# Designing a minibinder for a YlbF family regulator

Our target is a YlbF family regulator from Clostridiaceae.

Target sequence: MIKVHEKAQELADAMKDNETVVAYREAVKKLEQDEQKKQMVKDFRDLQFAAYNDKMTKGDVSDETRKQMEDLVSVIALNTEVSAYLETEQNFTILFNDIMKVINEAIGVDIIG

Starting binder: SSALEEAIEELSDVPDGDPEEIEEVVEKVLEKAKEEDDELEAKAIRIAVLTFVSLILLIIRRSRRNQ

The two are predicted to dock like this:
């Protein structure tokens, strides 16, 4: 009856100790200690969405957004903790998508999302 | 700054919806970053790739849904 939940818990336990997840969790902890660094991450995400919105509404990333990216990315490159957070977040996203792909293939459904 | 500006322009120009073409551009940009003598500029290029890799994943996911 609850076999699916038991296996989900086993997966969660394996993920908890996985080096990609550990690195991401540690990067989050360091980031949470510094409001200025949290703001840099927020600005990075805002620019990601701005680029996405430009692509969807204008067919291309605007010159203004490209310049803002260049400026922000240069500042982030100087900050080891912010850079590590962004890199470990991407690695975690890749891991999560890989796991979802395994599940989708096994059950024969392409879950978008 | 000139190398970073060129990388962002190349990443921005990638057409929507073709994962192989997106991957080729990302690989090309990352190879240029490896050749960059300025370590800070190389790191900035890699971070710029991170901006567009996440965006590329969203575009691919949306294209799969429309196929």
């Amino acid at each position: 009856m609850i076999k699916v939940h038991e296996k989900a818990q086993e997966l969660a336990d394996a993920m908890k100790d996985n080096e990609t997840v550990v690195a991401y969790r540690e990067a989050v902890k360091k980031l949470e200690q510094d409001e200025q660094k949290k703001q840099m991450v927020k600005d990075f995400r805002d620019l990601q969405f701005a680029a996405y919105n430009d692509k969807m509404t204008k067919g291309d990333v605007s010159d203004e957004t490209r310049k803002q990216m260049e400026d922000l990315v240069s500042v982030i490159a100087l900050n080891t903790e912010v850079s590590a957070y962004l890199e470990t977040e991407q690695n975690f996203t890749i891991l999560f998508n890989d796991i979802m792909k395994v599940i989708n293939e096994a059950i024969g459904v392409d879950i978008i999302g | 700054s000139s190398a970073l500006e060129e990388a962002i322009e190349e990443l921005s120009d990638v057409p929507d919806g073709d994962p192989e073409e997106i991957e080729e551009v990302v690989e090309k940009v990352l190879e240029k970053a490896k050749e960059e003598d300025d370590e800070l500029e190389a790191k900035a290029i890699r971070i710029a790739v991170l901006t567009f890799v996440s965006l590329i994943l969203l575009i691919i996911r949306r294209s799969r849904r429309n196929q």

Every structure and outcome here is computed by a predictive model, and none is measured in an assay.

## Step 1: S1Q/L4K/R65F

According to the model, S1Q/L4K/R65F in the binder decreases binding. We get no reliable pose, so the starting design remains our best so far, the incumbent. Binder S1 and R65 have no steady contacts, but L4 rests against target E70 and V73. A lysine may suit that valine poorly, though we cannot separate the three mutations.

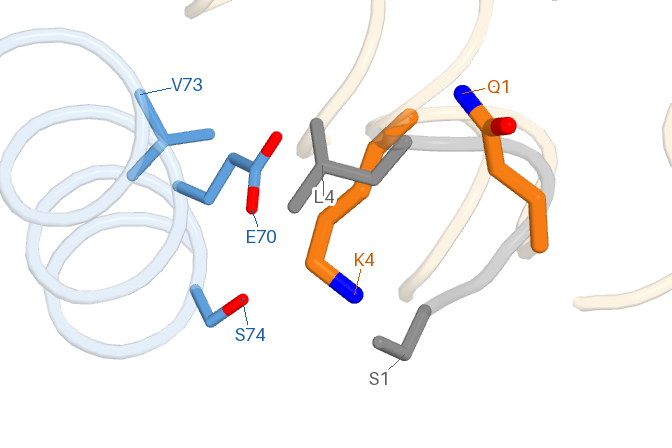
Binder mutations L4K and S1Q near target E70, V73 and S74, with old side chains gray, new ones orange and target residues blue. These views use one predicted model apiece and draw its polar contacts as dashes; some don't hold up in repeat predictions, and the text doesn't count them.

## Step 2: S1K/I8L/A48V/R65K

Following S1K/I8L/A48V/R65K, the complex is predicted to be less stable. Again the model cannot place the binder with confidence. In the incumbent, I8 lies against target R66, M69 and E70, and A48 against target V73. Reshaping one or enlarging the other could spoil a close fit.

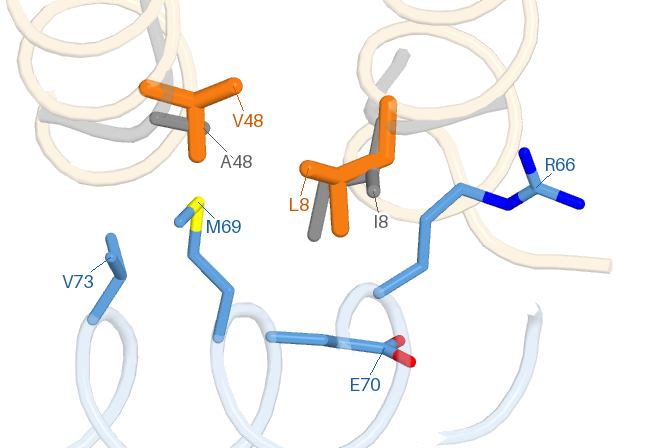
I8L and A48V near target R66, M69, E70 and V73.

## Step 3: L40V/F52L

Our next prediction is that L40V/F52L leaves binding about as it is. Both side chains shrink: V40 keeps target L78 but loses A77, and L52 only grazes target M69. Binder K43 also loses its hydrogen bond to the target A77 backbone. These contacts seem to have some slack, and we keep the incumbent.

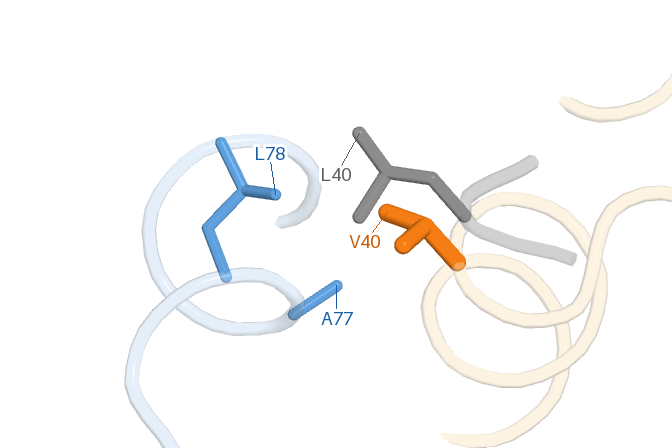
L40V beside target A77 and L78.

## Step 4: L55K/R62N

The L55K/R62N variant's affinity is estimated to be close to the incumbent's. The pose shifts, however. Binder position 55 leaves target Y52 for T93 and a salt bridge with E89, while N62 meets target N97. Binder S54 loses its hydrogen bond to target Q90. We have apparently traded one set of contacts for another, and neither mutation is kept.

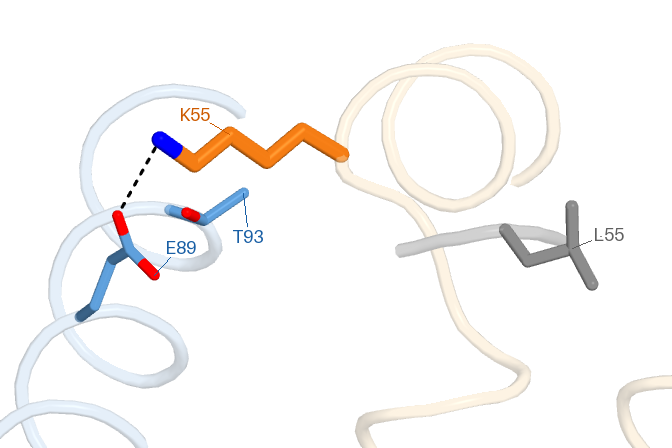
L55K near target E89 and T93, with the old binder laid onto the new pose.

## Step 5: T51F

According to the model, T51F greatly increases binding. The threonine, in the binder's third helix, touches target F44, Q48 and M69. Phenylalanine keeps those, reaches target L47 and A51, and adds a backbone hydrogen bond to Q48. The ring probably fills a largely hydrophobic pocket that threonine leaves partly empty.

Notice that the gain comes despite lost hydrogen bonds, from binder S12 and V14 to target K55 and from binder S54 to target Q90. This is our new incumbent.

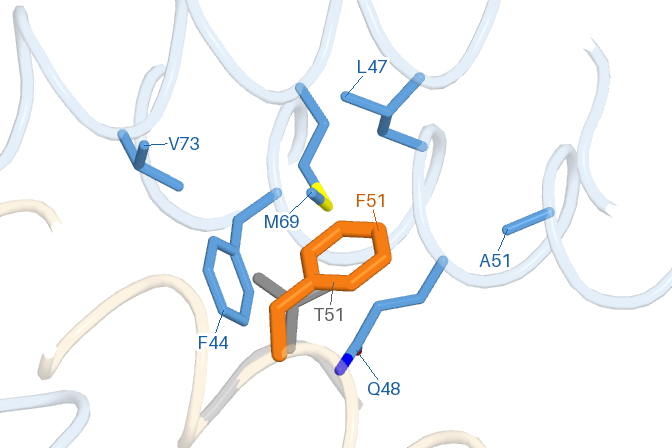
T51F among target F44, L47, Q48, A51, M69 and V73.

## Step 6: D13G

Following D13G, the modelled complex is about equally stable. Binder D13 forms a salt bridge with target R66 but also sits near the negatively charged target D60. Glycine removes both the attraction and the repulsion, which may cancel. We stay with D13.

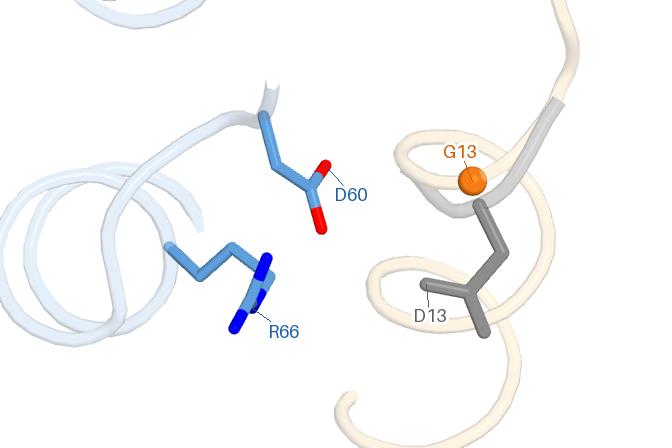
D13G near target D60 and R66.

## Step 7: I8Y/K43Y/R62V

The prediction for I8Y/K43Y/R62V is much weaker binding. No dependable pose emerges, and we discard the set. Tyrosine may be too bulky where binder I8 meets target R66, M69 and E70. But we also replace K43, which hydrogen-bonds to target S83, and R62, which leans on target Y52, so the cause stays open.

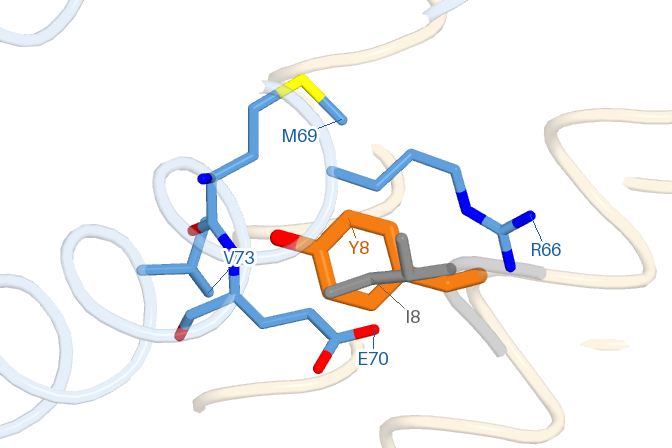
I8Y near target R66, M69, E70 and V73.

## Step 8: L50I/L55V

The L50I/L55V variant's affinity is estimated to be higher than the incumbent's. I50 gives up target L86 and a backbone hydrogen bond to Q90, but gains F44. V55 keeps target Y52 and adds Q48 and A51. Nearby, binder R46 forms a salt bridge with target E87.

Both new side chains branch close to the backbone, which may help the helix settle around the pocket holding binder F51. We carry the pair forward, with the credit shared.

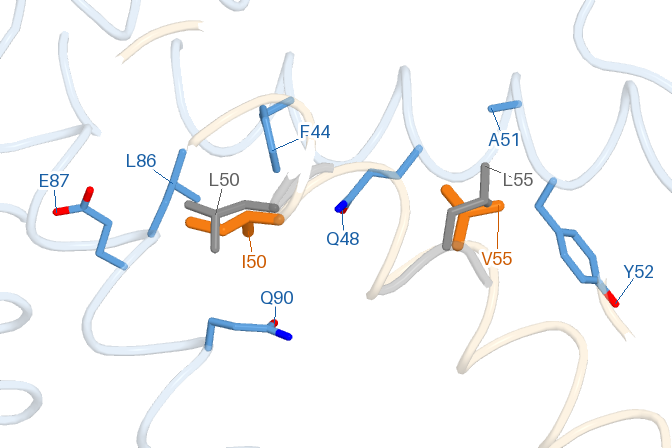
L50I and L55V against target F44, Q48, A51, Y52, L86, E87 and Q90.

## Step 9: K43Q/R62H

According to the model, K43Q/R62H leaves binding essentially unaffected. Q43 hydrogen-bonds to target S83 and E87, while H62 hydrogen-bonds to target Y52 and touches M56. Losing the salt bridge between binder R46 and target E87 may offset these gains. The incumbent stands.

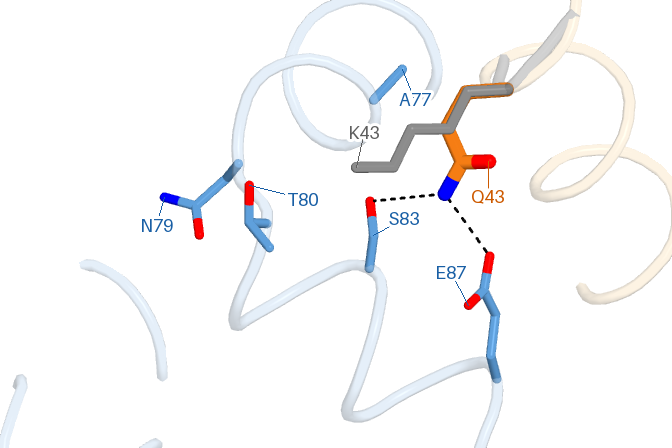
K43Q near target A77, N79, T80, S83 and E87.

## Step 10: I8L/S12T/R62G

Following I8L/S12T/R62G, the complex is predicted to be far less stable. L8 loses target R66, and G62 has no side chain to lay against target Y52. Glycine may also loosen the helix. Yet T12 gains hydrogen bonds to target K55 and R66 and touches V61 and M69, so contacts alone hardly explain a drop this large. We keep none of the three.

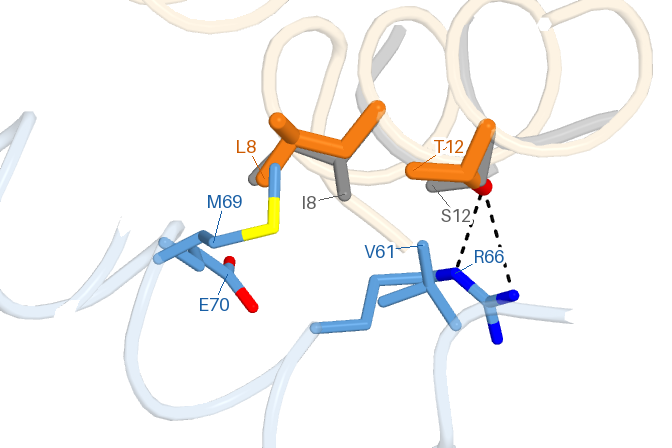
S12T and I8L near target V61, R66, M69 and E70.

## Step 11: F51K/R64Q

Here the model predicts that F51K/R64Q weakens binding sharply. The binder has no trustworthy pose, and the incumbent stays. Binder R64 only brushes target G113, whereas F51 occupies the pocket lined by target F44, L47 and M69. Putting a charge among those nonpolar side chains is the likelier culprit.

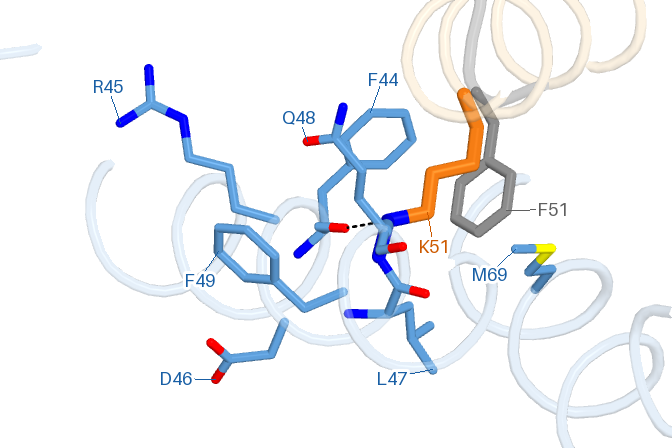
F51K near target F44, R45, D46, L47, Q48, F49 and M69.

## Step 12: E9D/V53R/L58M/R62H

The estimated affinity of E9D/V53R/L58M/R62H is higher than the incumbent's. Binder E9 scarcely reaches target R66, but the shorter D9 makes a salt bridge with it. Flexible M58 adds target Q48 to F49 and Y52, and H62 extends from target Y52 to M56. R53, like the valine before it, just skims target Q90. Binder S12 and V14 also regain their backbone hydrogen bonds to target K55.

R62H brought no net gain alongside K43Q, so we should be wary of crediting it alone. All four mutations go forward.

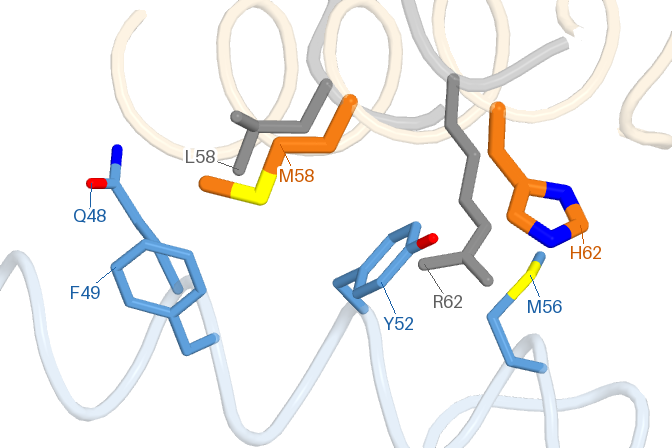
L58M and R62H against target Q48, F49, Y52 and M56.

## Step 13: S1N/D16Q

According to the model, S1N/D16Q makes little difference to binding. N1 loses the backbone hydrogen bond from binder S1 to target E70. In a binder loop, Q16 replaces a salt bridge to target K55 with packing and a hydrogen bond to its backbone. The exchange looks even, and we keep the incumbent.

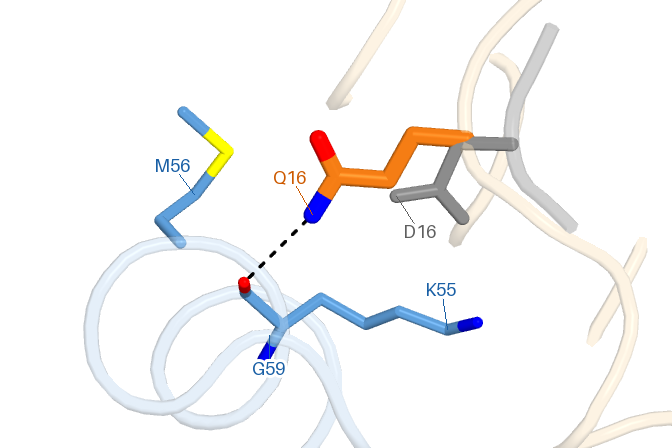
D16Q near target K55, M56 and G59.

## Step 14: L4F/R64K

Following L4F/R64K, the computed complex is about as stable as before. F4 covers the same target residues as leucine, E70 and V73, while K64 loses a salt bridge to target D110. Binder I47 and I50 gain target L86, but binder S12 loses its contacts. The larger ring has no evident new surface to cover, and we leave the pair behind.

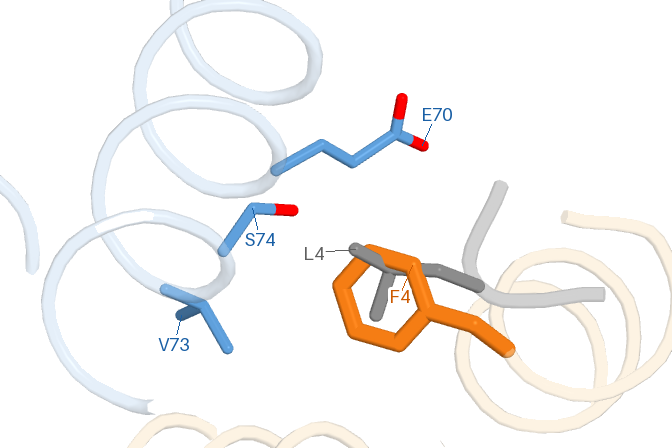
L4F beside target E70, V73 and S74.

## Step 15: D16S

The prediction for D16S is that binding stays about the same. Serine drops the salt bridge to target K55 and makes no steady contact in its place. With a single mutation, we can infer that this bridge contributes little. The incumbent is unchanged.

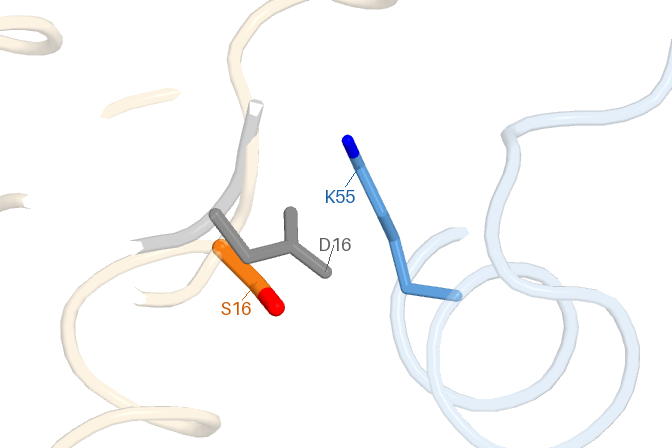
D16S near target K55.

## Step 16: P15A/I47L/S54R

The P15A/I47L/S54R variant's affinity is estimated to exceed the incumbent's. Binder L47 trades target F44 for L86 while keeping V73, I76, A77 and S83, so leucine may better match this mostly nonpolar surface. R54 lies along target Q48, despite the like charge of target R45 nearby. A15 touches target K55 only lightly, though removing proline may relax the first helix. The three together make our new incumbent.

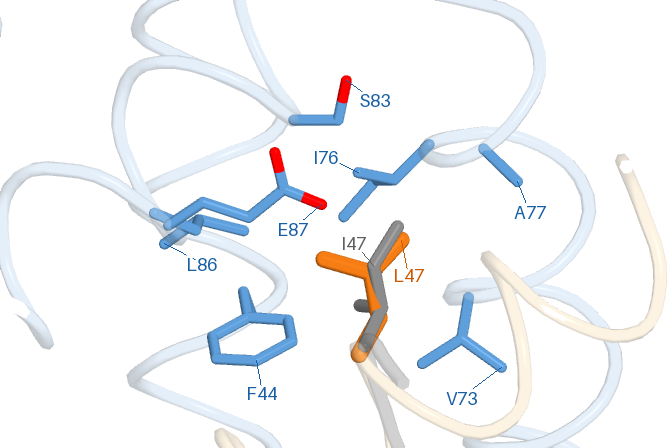
I47L among target F44, V73, I76, A77, S83, L86 and E87.

## Step 17: F51Y

According to the model, F51Y decreases binding. Tyrosine keeps the phenylalanine's contacts and even adds a hydrogen bond to the backbone of target L47, while binder M58 loses target F49. Burying a hydroxyl may cost more than the new bond repays. We keep phenylalanine.

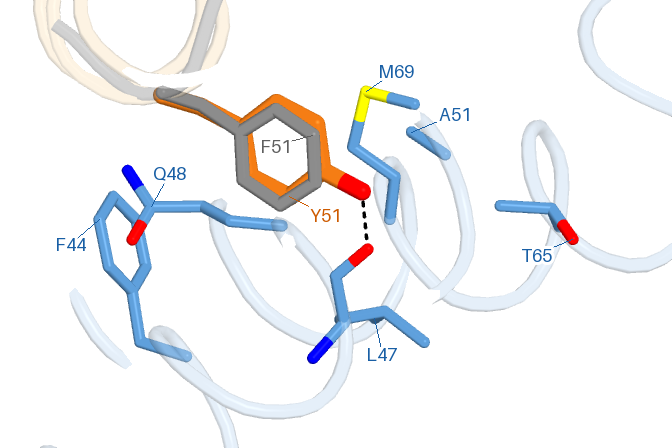
F51Y among target F44, L47, Q48, A51, T65 and M69.

## What the predictions favor

Our best design comes from step 16 and carries E9D/P15A/I47L/L50I/T51F/V53R/S54R/L55V/L58M/R62H. It has a confidently modelled interface and is predicted to bind far better than the start.

Final binder: SSALEEAIDELSDVADGDPEEIEEVVEKVLEKAKEEDDELEAKAIRLAVIFFRRVILMIIRHSRRNQ

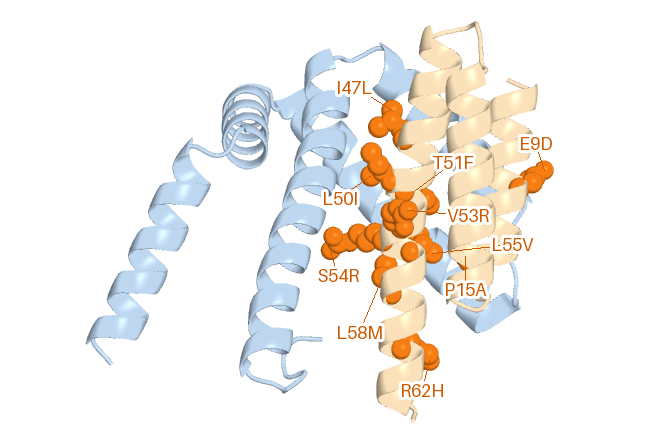
The whole final complex, with the target pale blue, the binder pale orange and side chains that differ from the start as orange spheres.

Above all, the predictions favor phenylalanine at binder position 51, in the pocket formed by target F44, L47, Q48, A51 and M69. Threonine and tyrosine both do worse, as does the variant with lysine.

Around that anchor, they favor medium-sized hydrophobic side chains on the third helix: binder L47 against target V73, I76 and L86, I50 against target E87 and Q90, and V55 and M58 against target Y52. Binder H62 continues this strip to target M56. These all arrive in combinations, so their individual worth is less certain.

On the first helix, they favor a hydrophobic residue at position 4, isoleucine at 8 against target M69, and an acid within reach of target R66. Every variant that replaces I8 fares worse, though each carries other mutations.

Finally, the predictions argue against polar groups in the central pocket, and against relying on peripheral salt bridges, since those of binder D13 and D16 can each go with little effect. Closely fitted nonpolar packing appears to matter most.